# A nanobody against NrdR, side chain by side chain

The starting design is a nanobody set against a largely helical surface of NrdR, a transcriptional repressor from Prochlorococcus.

Target sequence: MQCPTCQNTDSRVLESRSADTGKSVRRRRECLNCSFRFTTYERVETMPISVLKKDGSRELFNKDKLVTGISRACEKTTFSREAIIDFVDSIESQIIQDSNKDIKSSQIGELILKGLRKENEVAYIRYASVYRKFNGVKDFVSTLESLKGSSKNELASIL

Starting nanobody: EVQLVESGGGVVQPGGSLRLSCAASGSIDDILLSAWYRQAPGKQRELVALIIFNGQIDSADSVKGRFTISRVNAKDTVYLQMNSLRPEDTALYYCYMVVVRRGKIEKYWGQGTLVTVSS

In silico complex, binder last:
Amino acid sequence: MQCPTCQNTDSRVLESRSADTGKSVRRRRECLNCSFRFTTYERVETMPISVLKKDGSRELFNKDKLVTGISRACEKTTFSREAIIDFVDSIESQIIQDSNKDIKSSQIGELILKGLRKENEVAYIRYASVYRKFNGVKDFVSTLESLKGSSKNELASIL
Amino acid sequence: EVQLVESGGGVVQPGGSLRLSCAASGSIDDILLSAWYRQAPGKQRELVALIIFNGQIDSADSVKGRFTISRVNAKDTVYLQMNSLRPEDTALYYCYMVVVRRGKIEKYWGQGTLVTVSS
Repeated sequence: MQCPTCQNTDSRVLESRSADTGKSVRRRRECLNCSFRFTTYERVETMPISVLKKDGSRELFNKDKLVTGISRACEKTTFSREAIIDFVDSIESQIIQDSNKDIKSSQIGELILKGLRKENEVAYIRYASVYRKFNGVKDFVSTLESLKGSSKNELASIL
Repeated sequence: EVQLVESGGGVVQPGGSLRLSCAASGSIDDILLSAWYRQAPGKQRELVALIIFNGQIDSADSVKGRFTISRVNAKDTVYLQMNSLRPEDTALYYCYMVVVRRGKIEKYWGQGTLVTVSS
């Protein structure tokens, strides 16, 4: 780590603390050449995941984008923001376990839908309606009918 | 518990108009789908129109251009505007909703409101 004062690369760690909710390590360092003390932050380098979009363009996988989209679908559910973040982390881990680290946006969407169906049916149906951008309402109705919701009453009136 | 209360039915001459309303009472977290069904004497219940949570609609071919479904989210209320009414539109009209309540999907029917189209 290059010293900010003398540019020497040799330093020693005086102290380390967990930072950023455990996602980074804050280290206090002392230059072995000039004794200047400075602070560094260390984070795990994540390998970039390339996403192929439907239009043929490519972008980097963005967890914050997925958290935002799922959070919007889950606004009126019991699926907490912390659980959503953990869920997205699990999706990222599944993609990384594949050897290519190169995935279609449609495959990401299907992974999310499969996981949400297990975790929360309401989140599932709401995300499906946003993600698929149903060309007709019939796709939403068909998806909704595939869920075993309880009927709470028959027809009200027989009198 | 949730109840659906329909209103706006009645007797009307051919070519006339009616507006049905359906209000959900009780604690509801969200309405995923609202629909109107109808059942004429001696016939099976059929879908008339539906609206889903994002505002998209669908309706039976027999009522397209004449009936319009709409909703007011703040009141948990769905409407059916029926124009150019015909004698074959005579039926008992039922409200149907699929809702989220206490984190679960629940389905509810109203008791029905009668629409009679006759001279």

Every structure and outcome here comes from prediction, not measurement. Residues are numbered sequentially along each chain, not by an antibody scheme.

The binder's CDR2 lays Leu50, Ile52, Phe53 and Asp58 over a mostly hydrophobic patch formed by target Ser129, Val137, Phe140 and Val141. In CDR1, Leu33 rests on target Leu144 and Asp30 forms a salt bridge with target Arg126. CDR3 reaches target Val122 and pairs its backbone with target Ser150 and Lys152. Each round mutates the baseline, the best design so far.

## The CDR loops and their margins

Round 1. What do Leu32→Ile + Leu33→Trp in CDR1 do together with Gly103→Tyr in CDR3?

Result: The variant ranks worse. Ile32 sits closer to target Ile125 and Phe140, Trp33 trades target Leu144 for Val141 and Glu145, and Tyr103 reaches the target's Lys76–Thr78 loop. Leaving Leu144 may outweigh these gains, though no mutation is isolated.

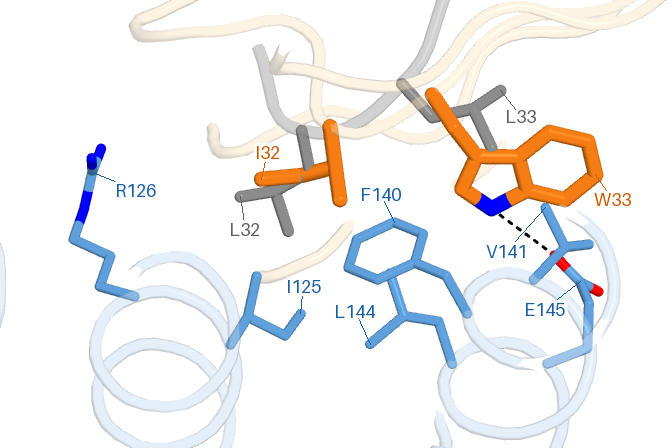
Leu33→Trp and Leu32→Ile, old side chains gray and new ones orange, with target Ile125, Phe140, Leu144 and Glu145 in blue. These views use one predicted model apiece and draw its polar contacts as dashes; the discussion ignores those that don't recur across predictions.

Round 2. Does a longer acid in CDR2, Asp58→Glu, matter?

Result: The rank is about the same, and the baseline stays. Either side chain leans on target Val137, so the extra methylene seems to add little.

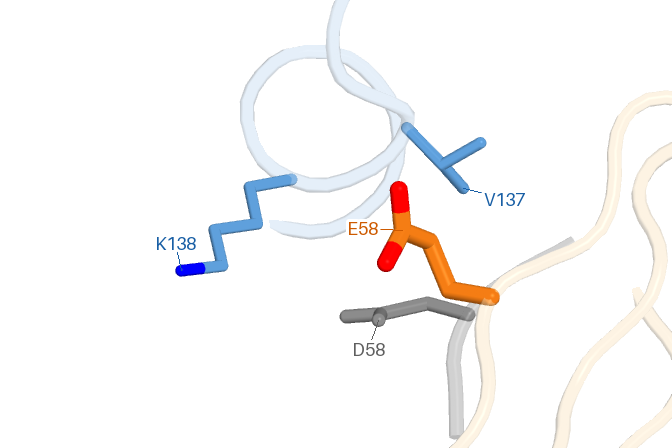
Asp58→Glu beside target Val137 and Lys138.

Round 3. What follows from removing a CDR3 ring with Tyr108→Val?

Result: The score is essentially level, so Tyr108 is kept. Tyrosine lies against target Lys152, whereas valine finds no lasting partner. That contact appears dispensable.

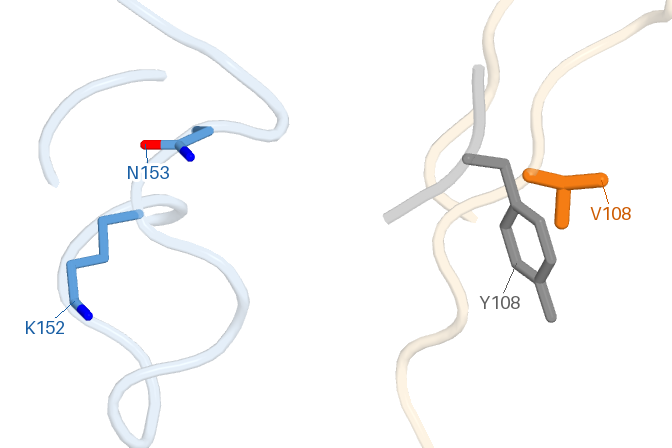
Tyr108→Val near target Lys152 and Asn153.

Round 4. How about Ile57→Phe + Asp58→Pro + Tyr108→Glu, spanning CDR2 and CDR3?

Result: By the model, this design is less likely to bind. The old CDR2 residues touch target Val137, and Tyr108 meets target Lys152, but the variant cannot be placed reliably. Proline might distort the backbone; the contacts cannot tell us.

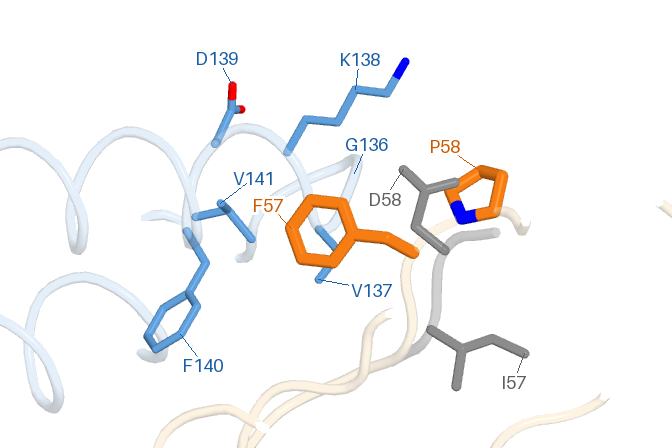
Ile57→Phe and Asp58→Pro, laid onto the earlier pose, along target Gly136 through Val141.

Round 5. What does adding a charge to CDR2 with Gln56→Glu do?

Result: It ranks about even and is not adopted. Glutamine only grazes target Val137, and glutamate grazes target Gly136 and Val137. The position is probably too peripheral for this charge to count.

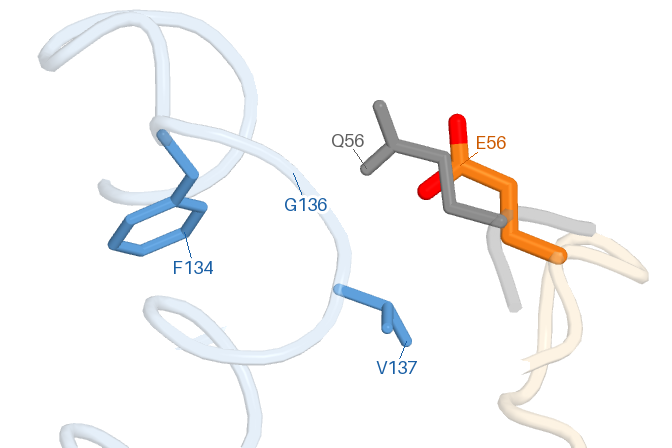
Gln56→Glu near target Phe134, Gly136 and Val137.

## The target's helical face

Round 6. And a charge in CDR1, Leu33→Asp?

Result: The design is inferior by the score. Aspartate still meets target Leu144, as binder Leu32 now does, but it puts a carboxylate against a nonpolar side chain and close to target Glu145. Lost hydrophobic contact and charge repulsion are plausible costs.

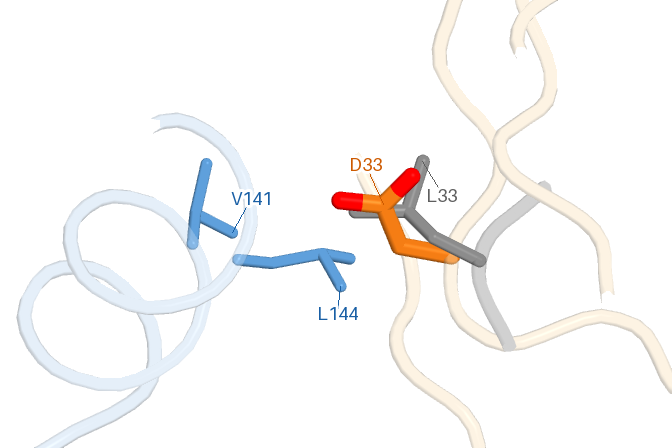
Leu33→Asp beside target Val141 and Leu144.

Round 7. What happens with Leu32→Asn + Val100→Trp + Ile105→Lys, across CDR1 and CDR3?

Result: The variant ranks far worse. In the baseline, Val100 rests on target Val122, while Leu32 and Ile105 brush target Ile125 and Leu144, among others. No trustworthy pose emerges afterward, so blaming polarity or bulk on this greasy surface is conjecture.

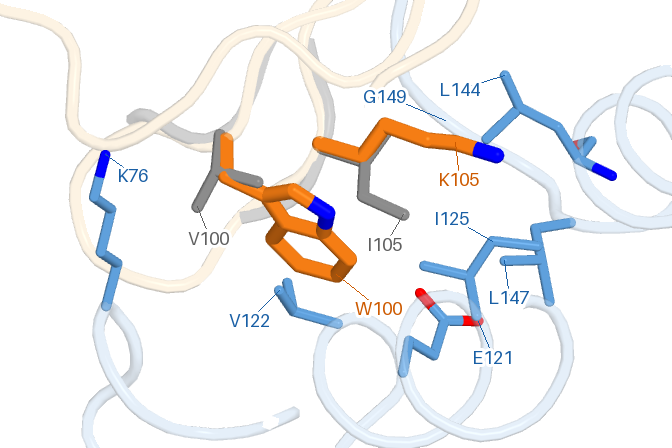
Ile105→Lys and Val100→Trp, laid onto the earlier pose, near target Val122, Ile125, Leu144 and Leu147.

Round 8. How does Phe53→Arg + Gly103→Thr fare, making CDR2 and CDR3 more polar?

Result: It roughly ties, leaving the baseline in place. Arg53 gives up target Phe140 and approaches the like charge of target Arg126, but hydrogen-bonds to target Ser129, as does binder Asn54. Thr103 only skims target Thr78 and Val122. Gains and losses may cancel.

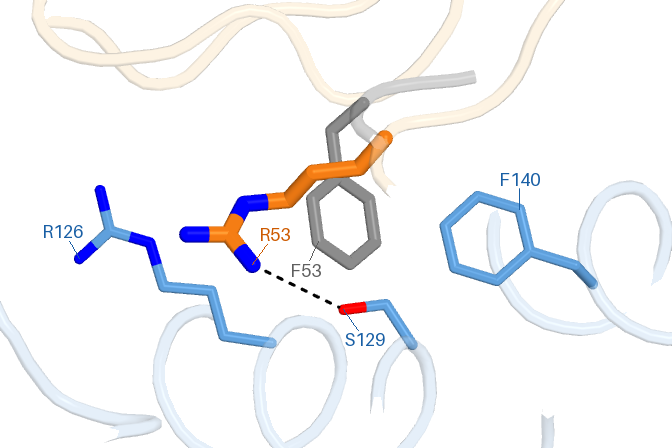
Phe53→Arg among target Arg126, Ser129 and Phe140.

Round 9. What about Ile52→Tyr + Glu106→Asp, a ring in CDR2 and a shorter acid in CDR3?

Result: The model finds binding far less likely. Ile52 normally nestles against target Val137 and Phe140, and Glu106 against target Lys152. The variant's placement is uncertain; tyrosine may be too large for that spot, but the pair is not separated.

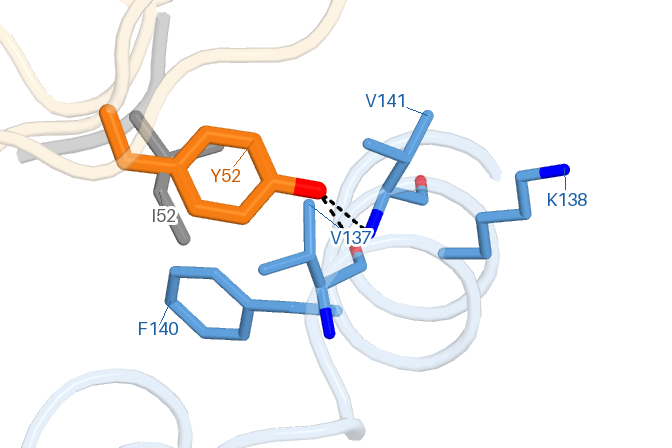
Ile52→Tyr beside target Val137, Phe140 and Val141.

## The helices and their flanking loops

Round 10. What if CDR3 loses one glycine and gains another, through Gly103→Asn + Lys107→Gly?

Result: This ranks better and becomes the baseline. Where Gly103 hardly reaches target Val122, Asn103 hydrogen-bonds to target Thr78 and Asn120. Gly107 drops the backbone bonds to target Ser150 and Lys152, while binder Tyr96 and Val98 pick up target Ala156 and Leu155. An amide suits those polar loop residues, though added flexibility at 107 may also contribute.

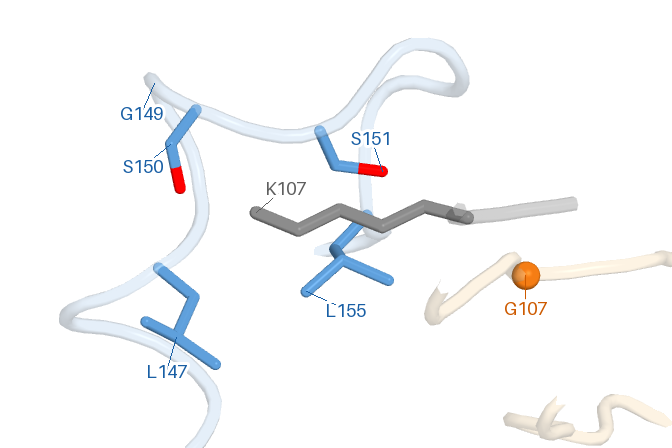
Lys107→Gly near target Ser150, Ser151 and Leu155.

Round 11. What comes of one mutation in each CDR, Asp30→Met + Phe53→Val + Val100→Ile?

Result: The design is superior by the score, and all three carry forward. Met30 surrenders the salt bridge to target Arg126, and Val53 keeps target Ser129 and Phe140. Ile100 extends from target Val122 to Ile125 and Arg126, while binder Leu32 settles onto target Ile125 and Phe140. Broader nonpolar packing may outweigh the lost bridge and the lost contacts with target Leu155 and Ala156.

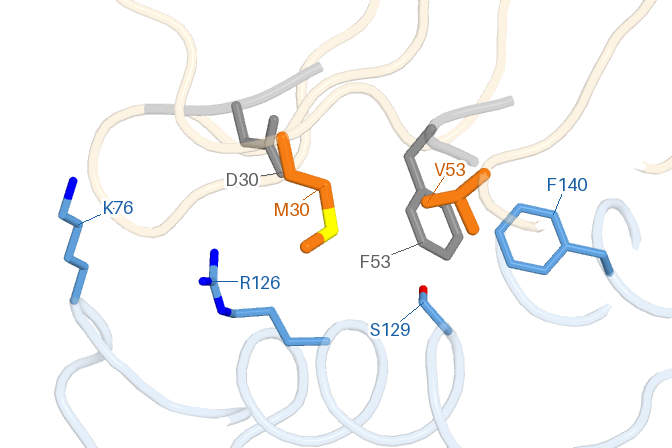
Phe53→Val and Asp30→Met with target Arg126, Ser129 and Phe140.

Round 12. Does exchanging isomers in CDR1 and CDR2, Leu32→Ile + Ile52→Leu, make a difference?

Result: The variant is far inferior by the score. Ile32 loses target Phe140, and Leu52 loses target Val137. Their binder neighbours Leu33 and Val53 also let go of target Leu144 and Phe140, respectively. Since size and hydrophobicity scarcely change, branching probably matters at one or both positions.

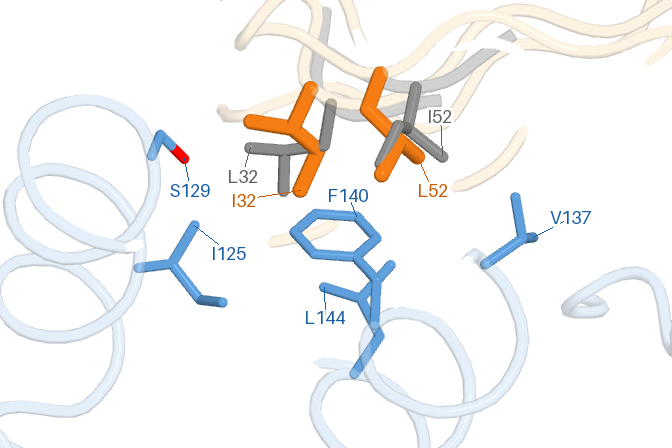
Leu32→Ile and Ile52→Leu among target Ile125, Val137, Phe140 and Leu144.

Round 13. How does a larger ring at the base of CDR3, Tyr96→Trp, perform?

Result: Binding is more likely by the model, and Trp96 joins the baseline. Tyrosine rests on target Glu154; tryptophan also covers target Ser151, Leu155 and Ile158. Binder Gly107 gains a backbone hydrogen bond to target Ser150, while binder Tyr37 loses its bond to target Ser157. The broad indole seems to suit the target's C-terminal helix.

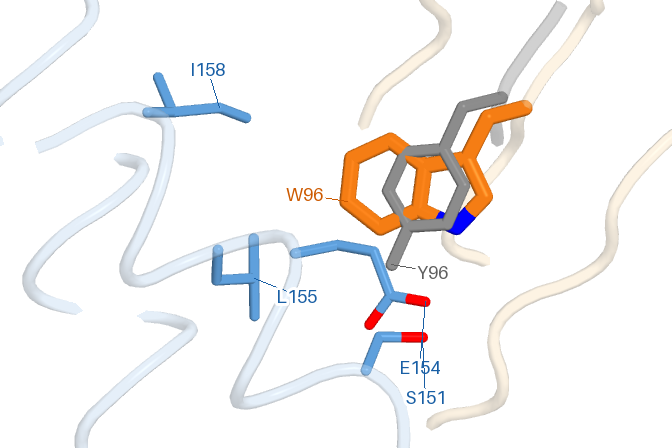
Tyr96→Trp with target Ser151, Glu154, Leu155 and Ile158.

Round 14. What of Leu33→Glu + Ile52→Val, an acid in CDR1 and a smaller side chain in CDR2?

Result: It ranks far worse. The pose shifts, and Glu33 only brushes target Leu144, where leucine sat snugly. Val52 retains target Val137 and Phe140, but binder Trp96 slips off target Glu154 and Ile158. The acid is a suspect, given round 6, though valine may share the blame.

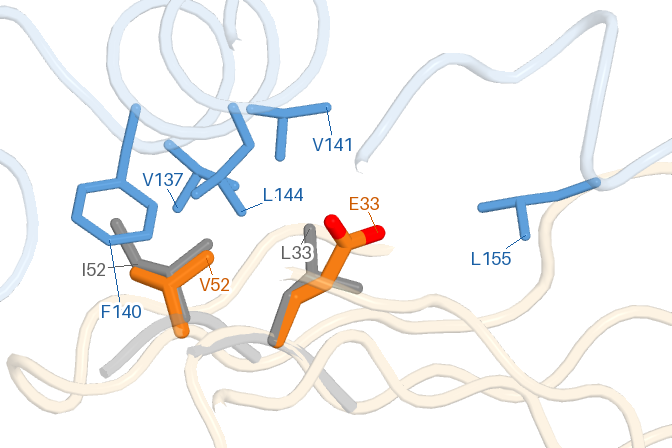
Ile52→Val and Leu33→Glu near target Val137, Phe140, Val141 and Leu144.

Round 15. What does stiffening CDR3 with Asn103→Pro do?

Result: By the score it is inferior, so Asn103 stays. Asparagine hydrogen-bonds to target Thr78 and lies against target Val122; proline keeps only a faint touch on Val122. Binder Ile105 also loses target Leu147. The missing hydrogen bond, a reshaped loop, or both could be responsible.

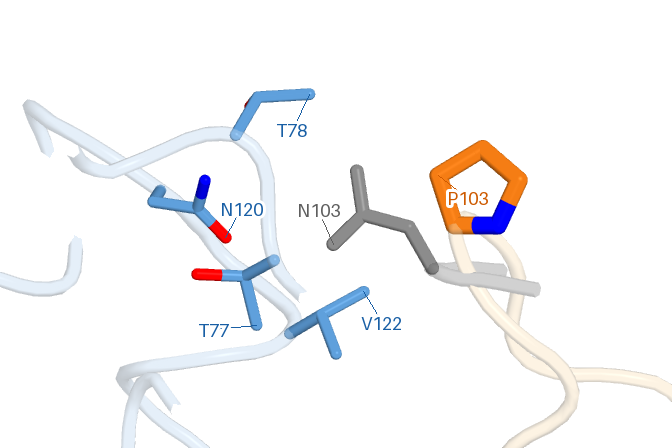
Asn103→Pro near target Thr78, Asn120 and Val122.

## The whole interface

The best design comes from round 13 and carries Asp30→Met + Phe53→Val + Tyr96→Trp + Val100→Ile + Gly103→Asn + Lys107→Gly. It ranks far better than the start, with moderate confidence in its predicted interface.

Final nanobody: EVQLVESGGGVVQPGGSLRLSCAASGSIDMILLSAWYRQAPGKQRELVALIIVNGQIDSADSVKGRFTISRVNAKDTVYLQMNSLRPEDTALYYCWMVVIRRNKIEGYWGQGTLVTVSS

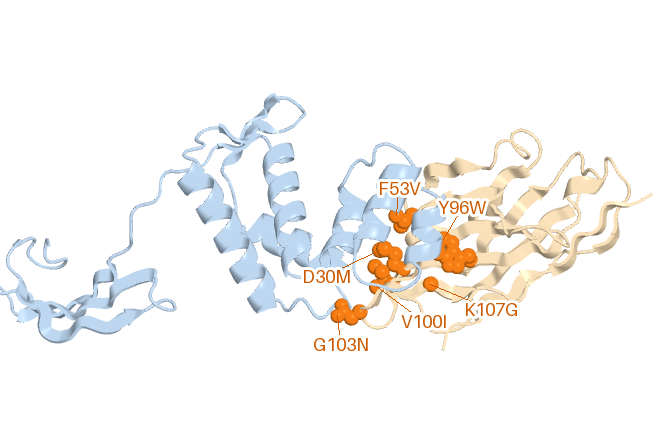
The final complex, target pale blue and binder pale orange, with side chains that differ from the start as orange spheres.

So what does this target want? The predictions favor closely fitted aliphatic side chains over its Val122, Ile125, Val137, Phe140 and Leu144, supplied by binder Leu32, Leu33, Ile52, Val53 and Ile100. On the flanks, they favor tryptophan at binder position 96 against the C-terminal helix, and asparagine at 103 beside target Thr78. Single mutations support the choices at 33, 96 and 103; the rest are inferred from combinations.

Binder positions 56, 58 and 108 tolerate the single changes tried. The predictions argue against an acid at 33 or proline at 103, and suggest caution at 32 and 52, where every variant carrying a replacement ranks lower, even when the replacement is an isomer.